A loop glutamate, reached by both a side chain and the backbone of the starting nanobody, was the most distinctive residue of this site on a DUF6894 domain-containing protein from Phyllobacterium. Nearby lay strand phenylalanines and an acidic helical face. All structures and binding effects described here, however plausible, were predicted rather than measured.

Target sequence: MPLFRFVFDEGEGLDAITPIAFPDHEAAIDAAHKAAKESLIDAVIEGYDPTTWVVRIYNEPGELLKTIFVSDLLRTKTE

Starting nanobody (VHH) sequence: QVQLQESGGGLVQAGGSLRLSCAASGHTSSLKIMGWFRQAPGKEREFVGAILLSGGFTSYADSVKDRFTISRDNAKNTVYLEMNNLKPEDTAVYYCAAARFLSYRFANQERYDYWGQGTQVTVSS

Predicted complex (target, then binder):
């Protein structure tokens, strides 16, 4: 299975995450959306402001496949 | 209130392997991240690696990646640190740590709420 690299940008330095295998781009992006949603929920419970947080997904060669803005997840709940 | 207990430390020859365990007990359903830090004599405590308990995401310090592996027993509140190709500079007290709140800043030790008492790993040349 191809490897994907996730980068979670929480407004301060970045920590490397071990590349993760998924069947394809779509599965990796879906996993990133789930992770972003969990991060948003925890941030709200803890009183952090996650509106500037971003998750980026790269393929193994380092090509950017998707950028998820955590603030966009809030808008889907407020339609 | 969560208690963390490390085990598996000891004396090992350079190039050897050890497996550390950290068992969590108490209100463990609140935990989101478990990880490992270490402190060598005369040095500051440093990040080794961590695992996100819900998704299996892992992070490692550059000095140990490719040699150390963190894993979790899905049926237990236990994480493991498998250390391979050990070097004298890996000699340290290894601490298990756990966090209630999800943050992908795994190396930020201020984000960890609970700490074990540590287990000594000594690597002889």
């Amino acid at each position: 299975m191809p490897l994907f690299r996730f980068v979670f940008d929480e407004g301060e330095g970045l920590d490397a995450i071990t590349p993760i295998a998924f069947p394809d781009h779509e599965a990796a992006i879906d996993a990133a959306h789930k992770a972003a949603k969990e991060s948003l929920i925890d941030a709200v419970i803890e009183g952090y402001d996650p509106t500037t947080w971003v998750v980026r997904i790269y393929n193994e060669p380092g090509e950017l496949l998707k950028t998820i803005f955590v603030s966009d997840l809030l808008r889907t709940k407020t339609e | 209130q969560v208690q963390l207990q490390e085990s598996g430390g000891g004396l090992v020859q350079a190039g050897g392997s050890l497996r550390l365990s950290c068992a969590a007990s108490g209100h463990t359903s609140s935990l989101k991240i478990m990880g490992w830090f270490r402190q060598a004599p005369g040095k500051e405590r440093e990040f080794v690696g961590a695992i996100l308990l819900s998704g299996g995401f892992t992070s490692y310090a550059d000095s140990v990646k490719d040699r150390f592996t963190i894993s979790r027993d899905n049926a237990k509140n236990t994480v493991y640190l498998e250390m391979n190709n050990l070097k004298p500079e890996d000699t340290a007290v290894y601490y298990c740590a756990a966090a209630r709140f999800l943050s992908y800043r795994f190396a930020n030790q201020e984000r960890y709420d609970y700490w074990g008492q540590g287990t000594q790993v000594t690597v002889s040349s």

Numbering ran sequentially along each chain, without an antibody scheme. Each design was built on and compared with the best so far, the incumbent. Replacements were always in the binder.

## Design 1

F101L, L102D and S103D altered CDR3, where Phe101 had rested on target Glu46, Leu102 had lain against Glu38, Ser39 and Asp42, and Ser103 had hydrogen-bonded to Glu10. The combination was predicted to be severely damaging, and no reliable pose emerged. Aspartates may have been repelled by the acidic surface, although no replacement was tested alone.

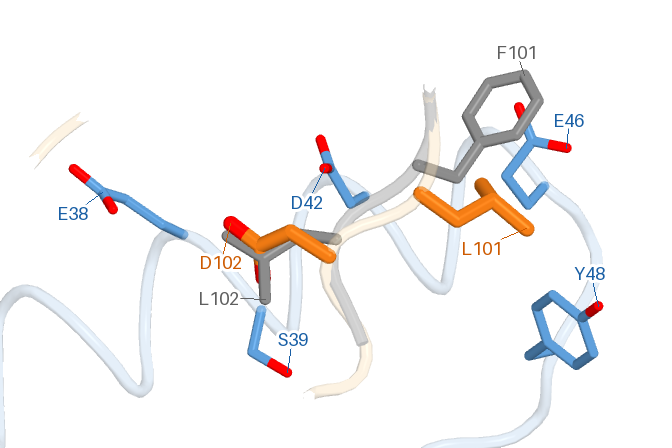
F101L and L102D laid onto the incumbent's pose near target Glu38, Asp42 and Glu46, with old side chains gray, new ones orange and target residues blue. Dashes in these pictures mark polar contacts in a single prediction; a bond that most other predictions lack is treated as absent in the text.

## Design 2

R105T shortened a CDR3 arginine that had touched target Glu12 and Gly13 and formed salt bridges with Glu12 and Asp15. Predicted affinity decreased sharply, and the complex could not be modelled with confidence. In this background, the arginine's reach or charge may have helped to hold the acidic loop.

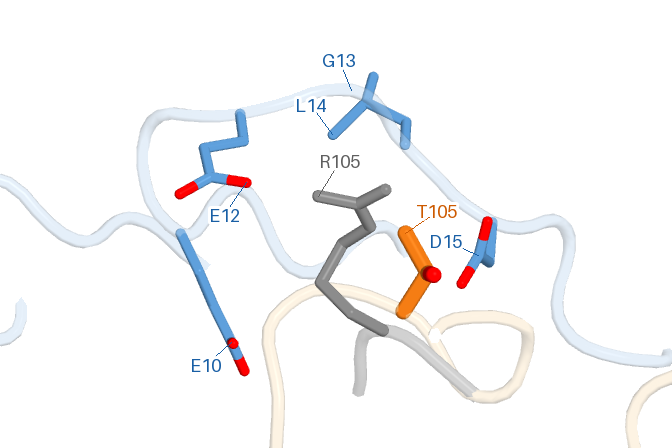
R105T laid onto the incumbent's pose beside target Glu10, Glu12, Gly13 and Asp15.

## Design 3

Y104F removed the hydroxyl from a CDR3 ring that had packed against target Phe8 and Ile17, its backbone hydrogen-bonding to Glu10. The replacement was predicted to be advantageous, and this design became the incumbent. Phe104 kept those contacts and added target Ala35, suggesting that a nonpolar ring better suited this hydrophobic patch. Elsewhere, binder Lys32 gained a salt bridge to target Glu38, while binder Arg105 lost its bridge to Asp15.

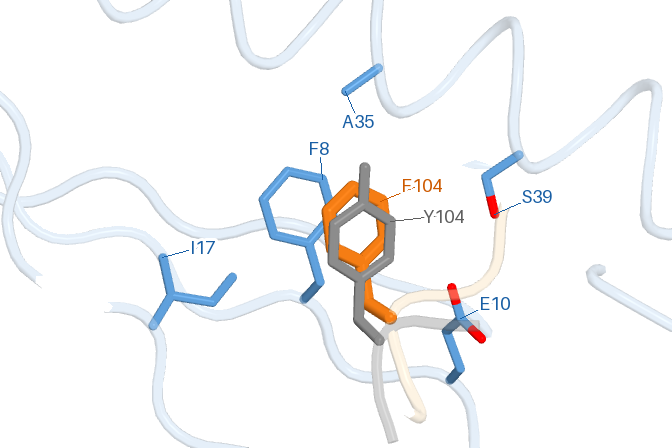
Y104F among target Phe8, Glu10, Ile17 and Ala35.

## Design 4

R105T was applied to the new incumbent, whose arginine had packed along target Glu10, Glu12 and Gly13. Predicted affinity was much lower, with no dependable pose. The arginine had no steady salt bridge here, so packing or longer-range attraction was the likelier loss.

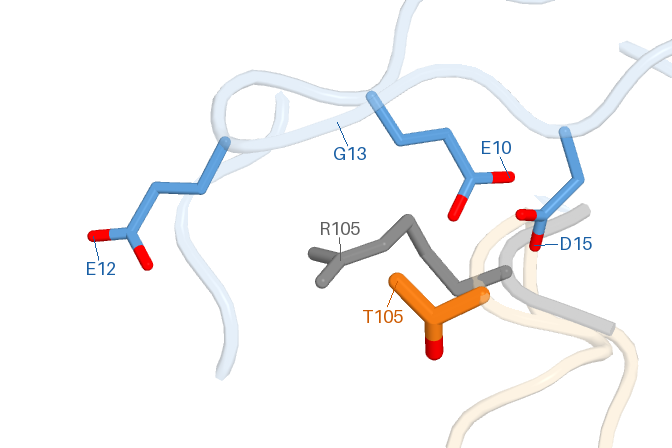
R105T overlaid on the incumbent's pose near target Glu10, Glu12 and Gly13.

## Design 5

S103R, F104I and R105T rewrote the CDR3 stretch facing target Glu10. Binder Ser103 had hydrogen-bonded to that glutamate, Phe104 had contacted target Phe8, Ile17 and Ala35, and Arg105 had followed the loop. Together they were predicted to be highly damaging, and the pose was uncertain. R105T alone had been similarly costly in this background, so the effects of the other replacements remained unknown.

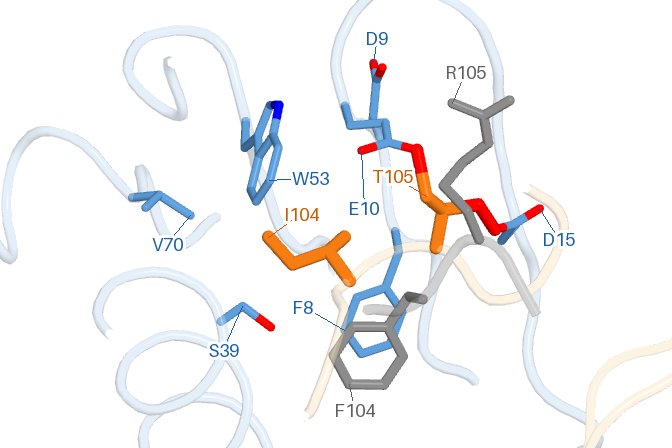
F104I and R105T with target Phe8, Asp9, Glu10, Asp15 and Ser39.

## Design 6

F57L replaced a CDR2 ring nestled among target Phe6, Phe8, Ile17, Ile20 and Ala31. A large decrease in affinity was predicted, and no trustworthy pose was found. Leucine, though hydrophobic, probably lacked the breadth and flat face needed to span this cluster.

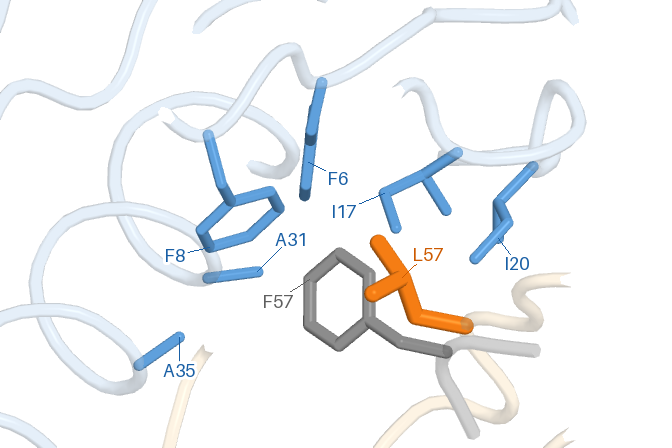
F57L near target Phe6, Phe8, Ile17, Ile20 and Ala31.

## Design 7

F101M exchanged a CDR3 ring that had lain on target Asp42, Ile45 and Glu46. Predicted affinity increased, and the replacement was carried forward. Met101 gave up Ile45 but kept the acidic partners and reached target Ala43, Tyr48 and Trp53. Its flexible chain presumably settled where the rigid ring could not. The backbone of binder Leu102 also gained a hydrogen bond to target Ser39.

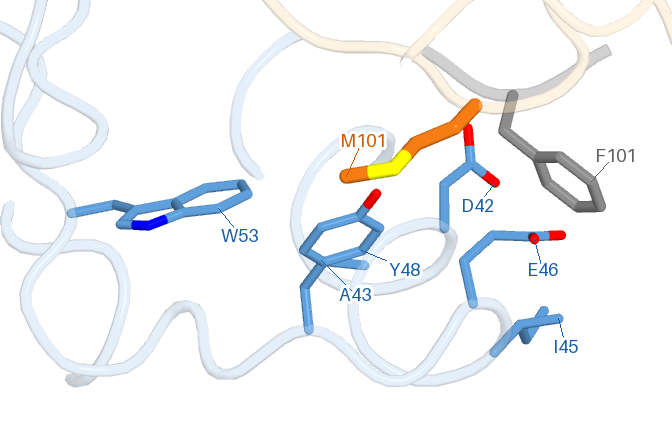
F101M beside target Asp42, Ala43, Glu46, Tyr48 and Trp53.

## Design 8

K32R changed a CDR1 lysine that had formed salt bridges with target Glu38 and Asp42. The replacement was predicted to be tolerated, without clear gain, so the incumbent stayed. Arg32 paired with Asp42 and packed against it but left Glu38. A positive charge near this helix apparently served about equally in either arrangement.

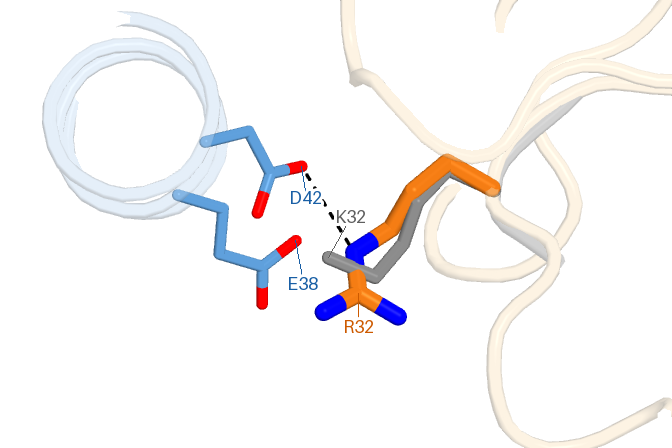
K32R facing target Glu38 and Asp42.

## Design 9

S54G and R105N were combined. In CDR2, Ser54 had only grazed target Glu38, while Arg105 had contacted target Glu10 and Gly13 and hydrogen-bonded to the Glu12 backbone. Predicted affinity fell steeply, and the binder could not be placed reliably. Losing the arginine was a plausible cause in this background, but added flexibility from glycine could not be excluded.

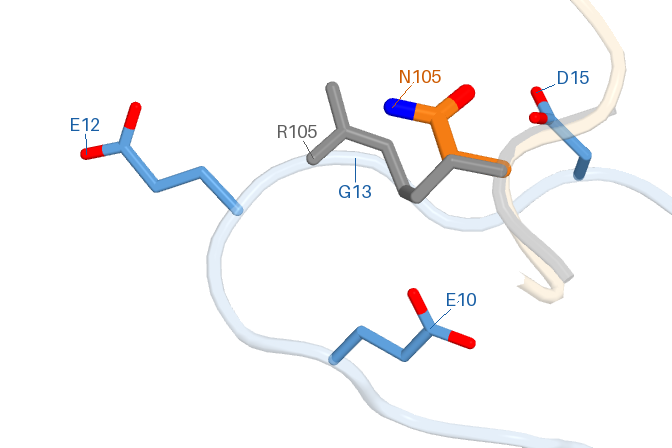
R105N laid onto the incumbent's pose by target Glu10, Glu12 and Gly13.

## Design 10

S29D in CDR1 accompanied S54R and G55W in CDR2. Neither Ser29 nor Gly55 had touched the target steadily, and Ser54 had merely brushed target Glu38. Predicted affinity was higher, and all three replacements entered the incumbent. Arg54 formed a salt bridge with Glu38, Trp55 hydrogen-bonded to it and covered target Ala31, Lys34 and Ala35, and Asp29 made no lasting contact. The gain probably came from engaging unused helical surface, although it could not be divided among the replacements.

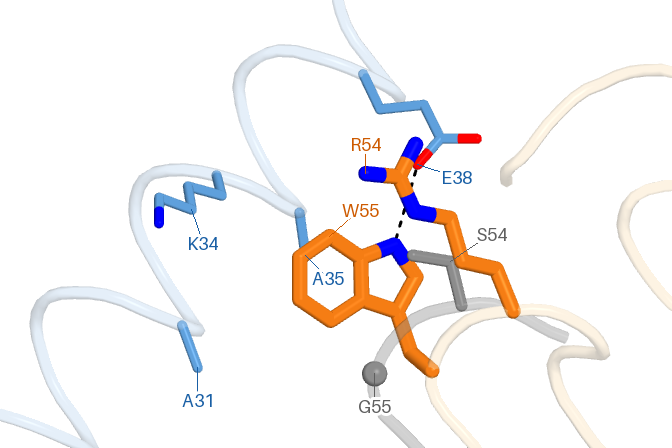
G55W and S54R with target Ala31, Lys34, Ala35 and Glu38.

## Design 11

L52T in CDR2 was paired with R105T. Leu52 had made no steady target contact, whereas Arg105 had packed along target Glu10, Glu12 and Gly13, hydrogen-bonded to the Glu12 backbone and formed a salt bridge with Asp15. The pair was predicted to be advantageous and was retained.

Thr105 hydrogen-bonded to target Glu10 through both backbone and side chain and rested on Glu12. Thr52 remained out of contact, but binder Phe57 gained packing against target Phe8 and Ile17. The contacts did not establish why R105T fared differently here. The enlarged interface may have made the arginine dispensable, or L52T may have helped CDR2 to settle.

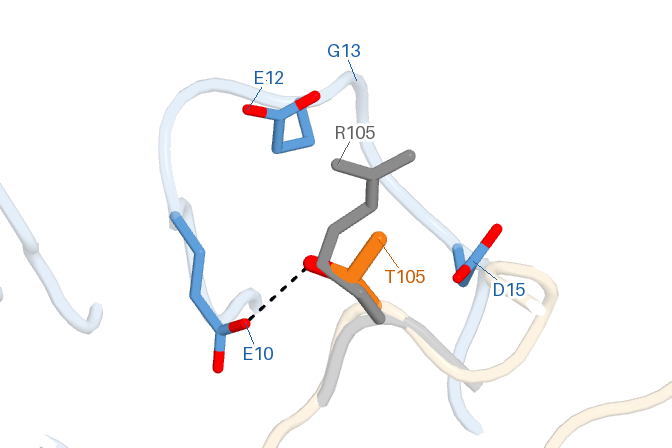
R105T alongside target Glu10, Glu12, Gly13 and Asp15.

## Design 12

F106L altered a CDR3 residue whose ring had lain on target Ile17 and whose backbone had hydrogen-bonded to Asp15. Predicted affinity decreased. Leu106 preserved the backbone bond but no longer reached Ile17, and binder Phe57 lost contact with target Phe8. The larger ring had probably helped to keep this hydrophobic region closely packed.

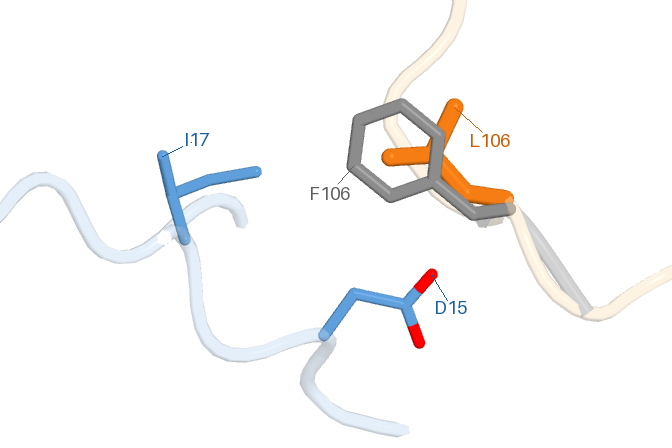
F106L next to target Asp15 and Ile17.

## Design 13

L102N, F106M and R111T changed CDR3. Leu102 had packed against target Ala35, Glu38 and Ser39, with backbone bonds to Ser39 and Asp42. Phe106 had engaged target Asp15 and Ile17, and Arg111 had formed a salt bridge with target Glu10 while resting on Tyr48. The set was predicted to be very damaging and gave no credible pose. Hydrophobic packing and charge pairing may both have suffered, but their shares were unresolved.

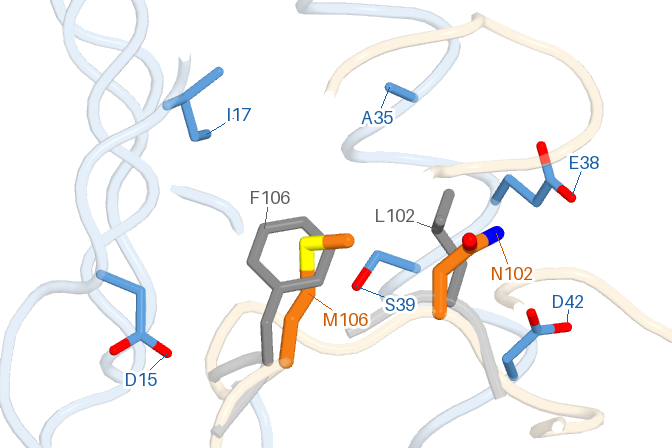
L102N and F106M overlaid on the incumbent's pose near target Ile17, Ala35, Glu38 and Ser39.

## Design 14

M101R put a positive charge where methionine had contacted target Asp42, Ala43, Glu46 and Tyr48. Predicted affinity was lower than the incumbent's. Arg101 touched Asp42 and Glu46 without forming salt bridges and missed Ala43 and Tyr48. Binder Arg100 and Arg111 also lost their bridges to target Glu46 and Glu10, respectively. Despite its acidic surroundings, the position seemed to favor nonpolar packing, and another arginine may have disturbed those already nearby.

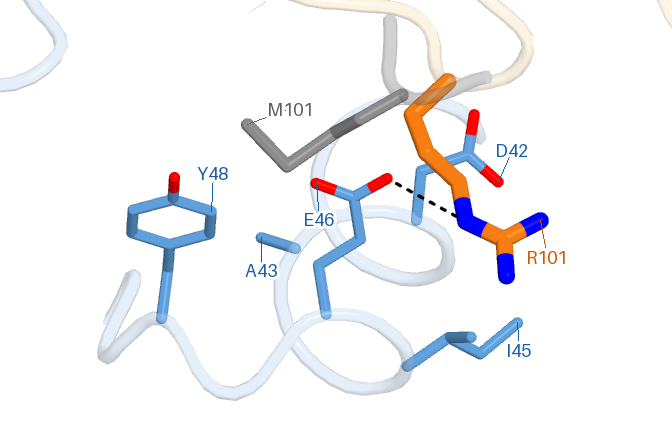
M101R among target Asp42, Ala43, Glu46 and Tyr48.

## Design 15

W55Y substituted the CDR2 tryptophan that had covered target Ala31, Lys34 and Ala35 and hydrogen-bonded to Glu38. Predicted affinity was essentially unchanged, and tryptophan was kept. Tyr55 packed on Lys34, Ala35 and Glu38, hydrogen-bonding to Glu38 and the Lys34 backbone. The added interactions plausibly offset the loss of Ala31.

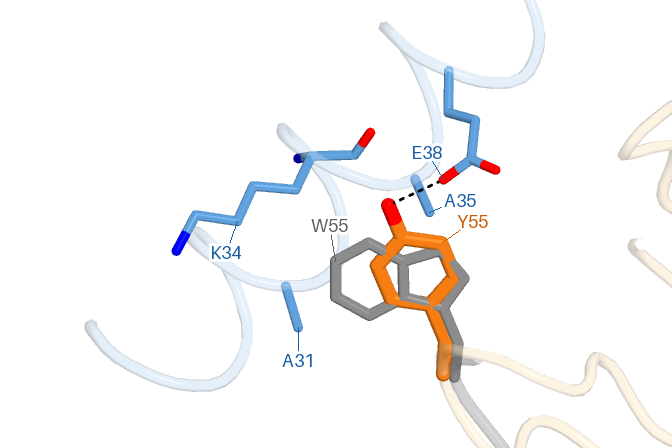
W55Y against target Ala31, Lys34, Ala35 and Glu38.

## Design 16

T58Y and R111I were introduced together. In CDR2, Thr58 had hydrogen-bonded to target Thr18 through backbone and side chain, while Arg111 in CDR3 had paired with target Glu10 and leaned on Tyr48. Much lower affinity was predicted. Tyr58 kept the backbone bonds but traded the side-chain bond for packing on target Thr18 and Ile20. Ile111 made no steady contact, and binder Thr105 lost its bonds to Glu10. Weakened binding around Glu10 was a likely contributor to the predicted loss, although neither replacement was isolated.

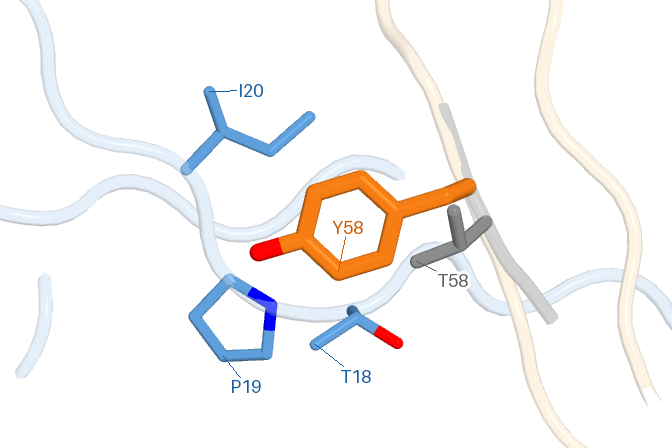
T58Y near target Thr18, Pro19 and Ile20.

## The final design and the target's preferences

Design 11 was the best overall, with a confidently modelled interface and much higher predicted affinity than the starting nanobody. It carried S29D, L52T, S54R, G55W, F101M, Y104F and R105T.

Final sequence: QVQLQESGGGLVQAGGSLRLSCAASGHTDSLKIMGWFRQAPGKEREFVGAITLRWGFTSYADSVKDRFTISRDNAKNTVYLEMNNLKPEDTAVYYCAAARMLSFTFANQERYDYWGQGTQVTVSS

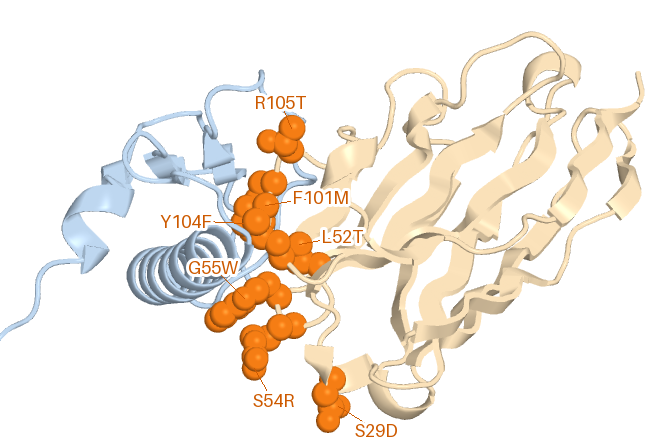
The whole final complex, with the target pale blue, the binder pale orange and side chains that differ from the start shown as orange spheres.

The predictions favored phenylalanines at binder positions 57, 104 and 106, over the hydrophobic patch around target Phe8 and Ile17. Along the helical face, they favored flexible, nonpolar methionine at binder position 101, tryptophan or tyrosine at 55, and lysine or arginine at 32. The best design also packed its Leu102 against the helix and paired its Arg54 and Arg100 with target Glu38 and Glu46.

At the target's loops, the favored arrangement was polar. Binder Ser103, Thr105 and Arg111 converged on target Glu10, binder Thr58 hydrogen-bonded to Thr18, and the CDR3 backbone held Asp15. Threonine at 105 was favored only alongside L52T in the enlarged interface.

The predictions argued against leucine at binder position 57 or 106, arginine at 101, and removal of Arg105 from the earlier, smaller interface. Less certainly, because the evidence came from combined replacements, they disfavored polar or acidic residues at 102, aspartate at 103 and loss of Arg111.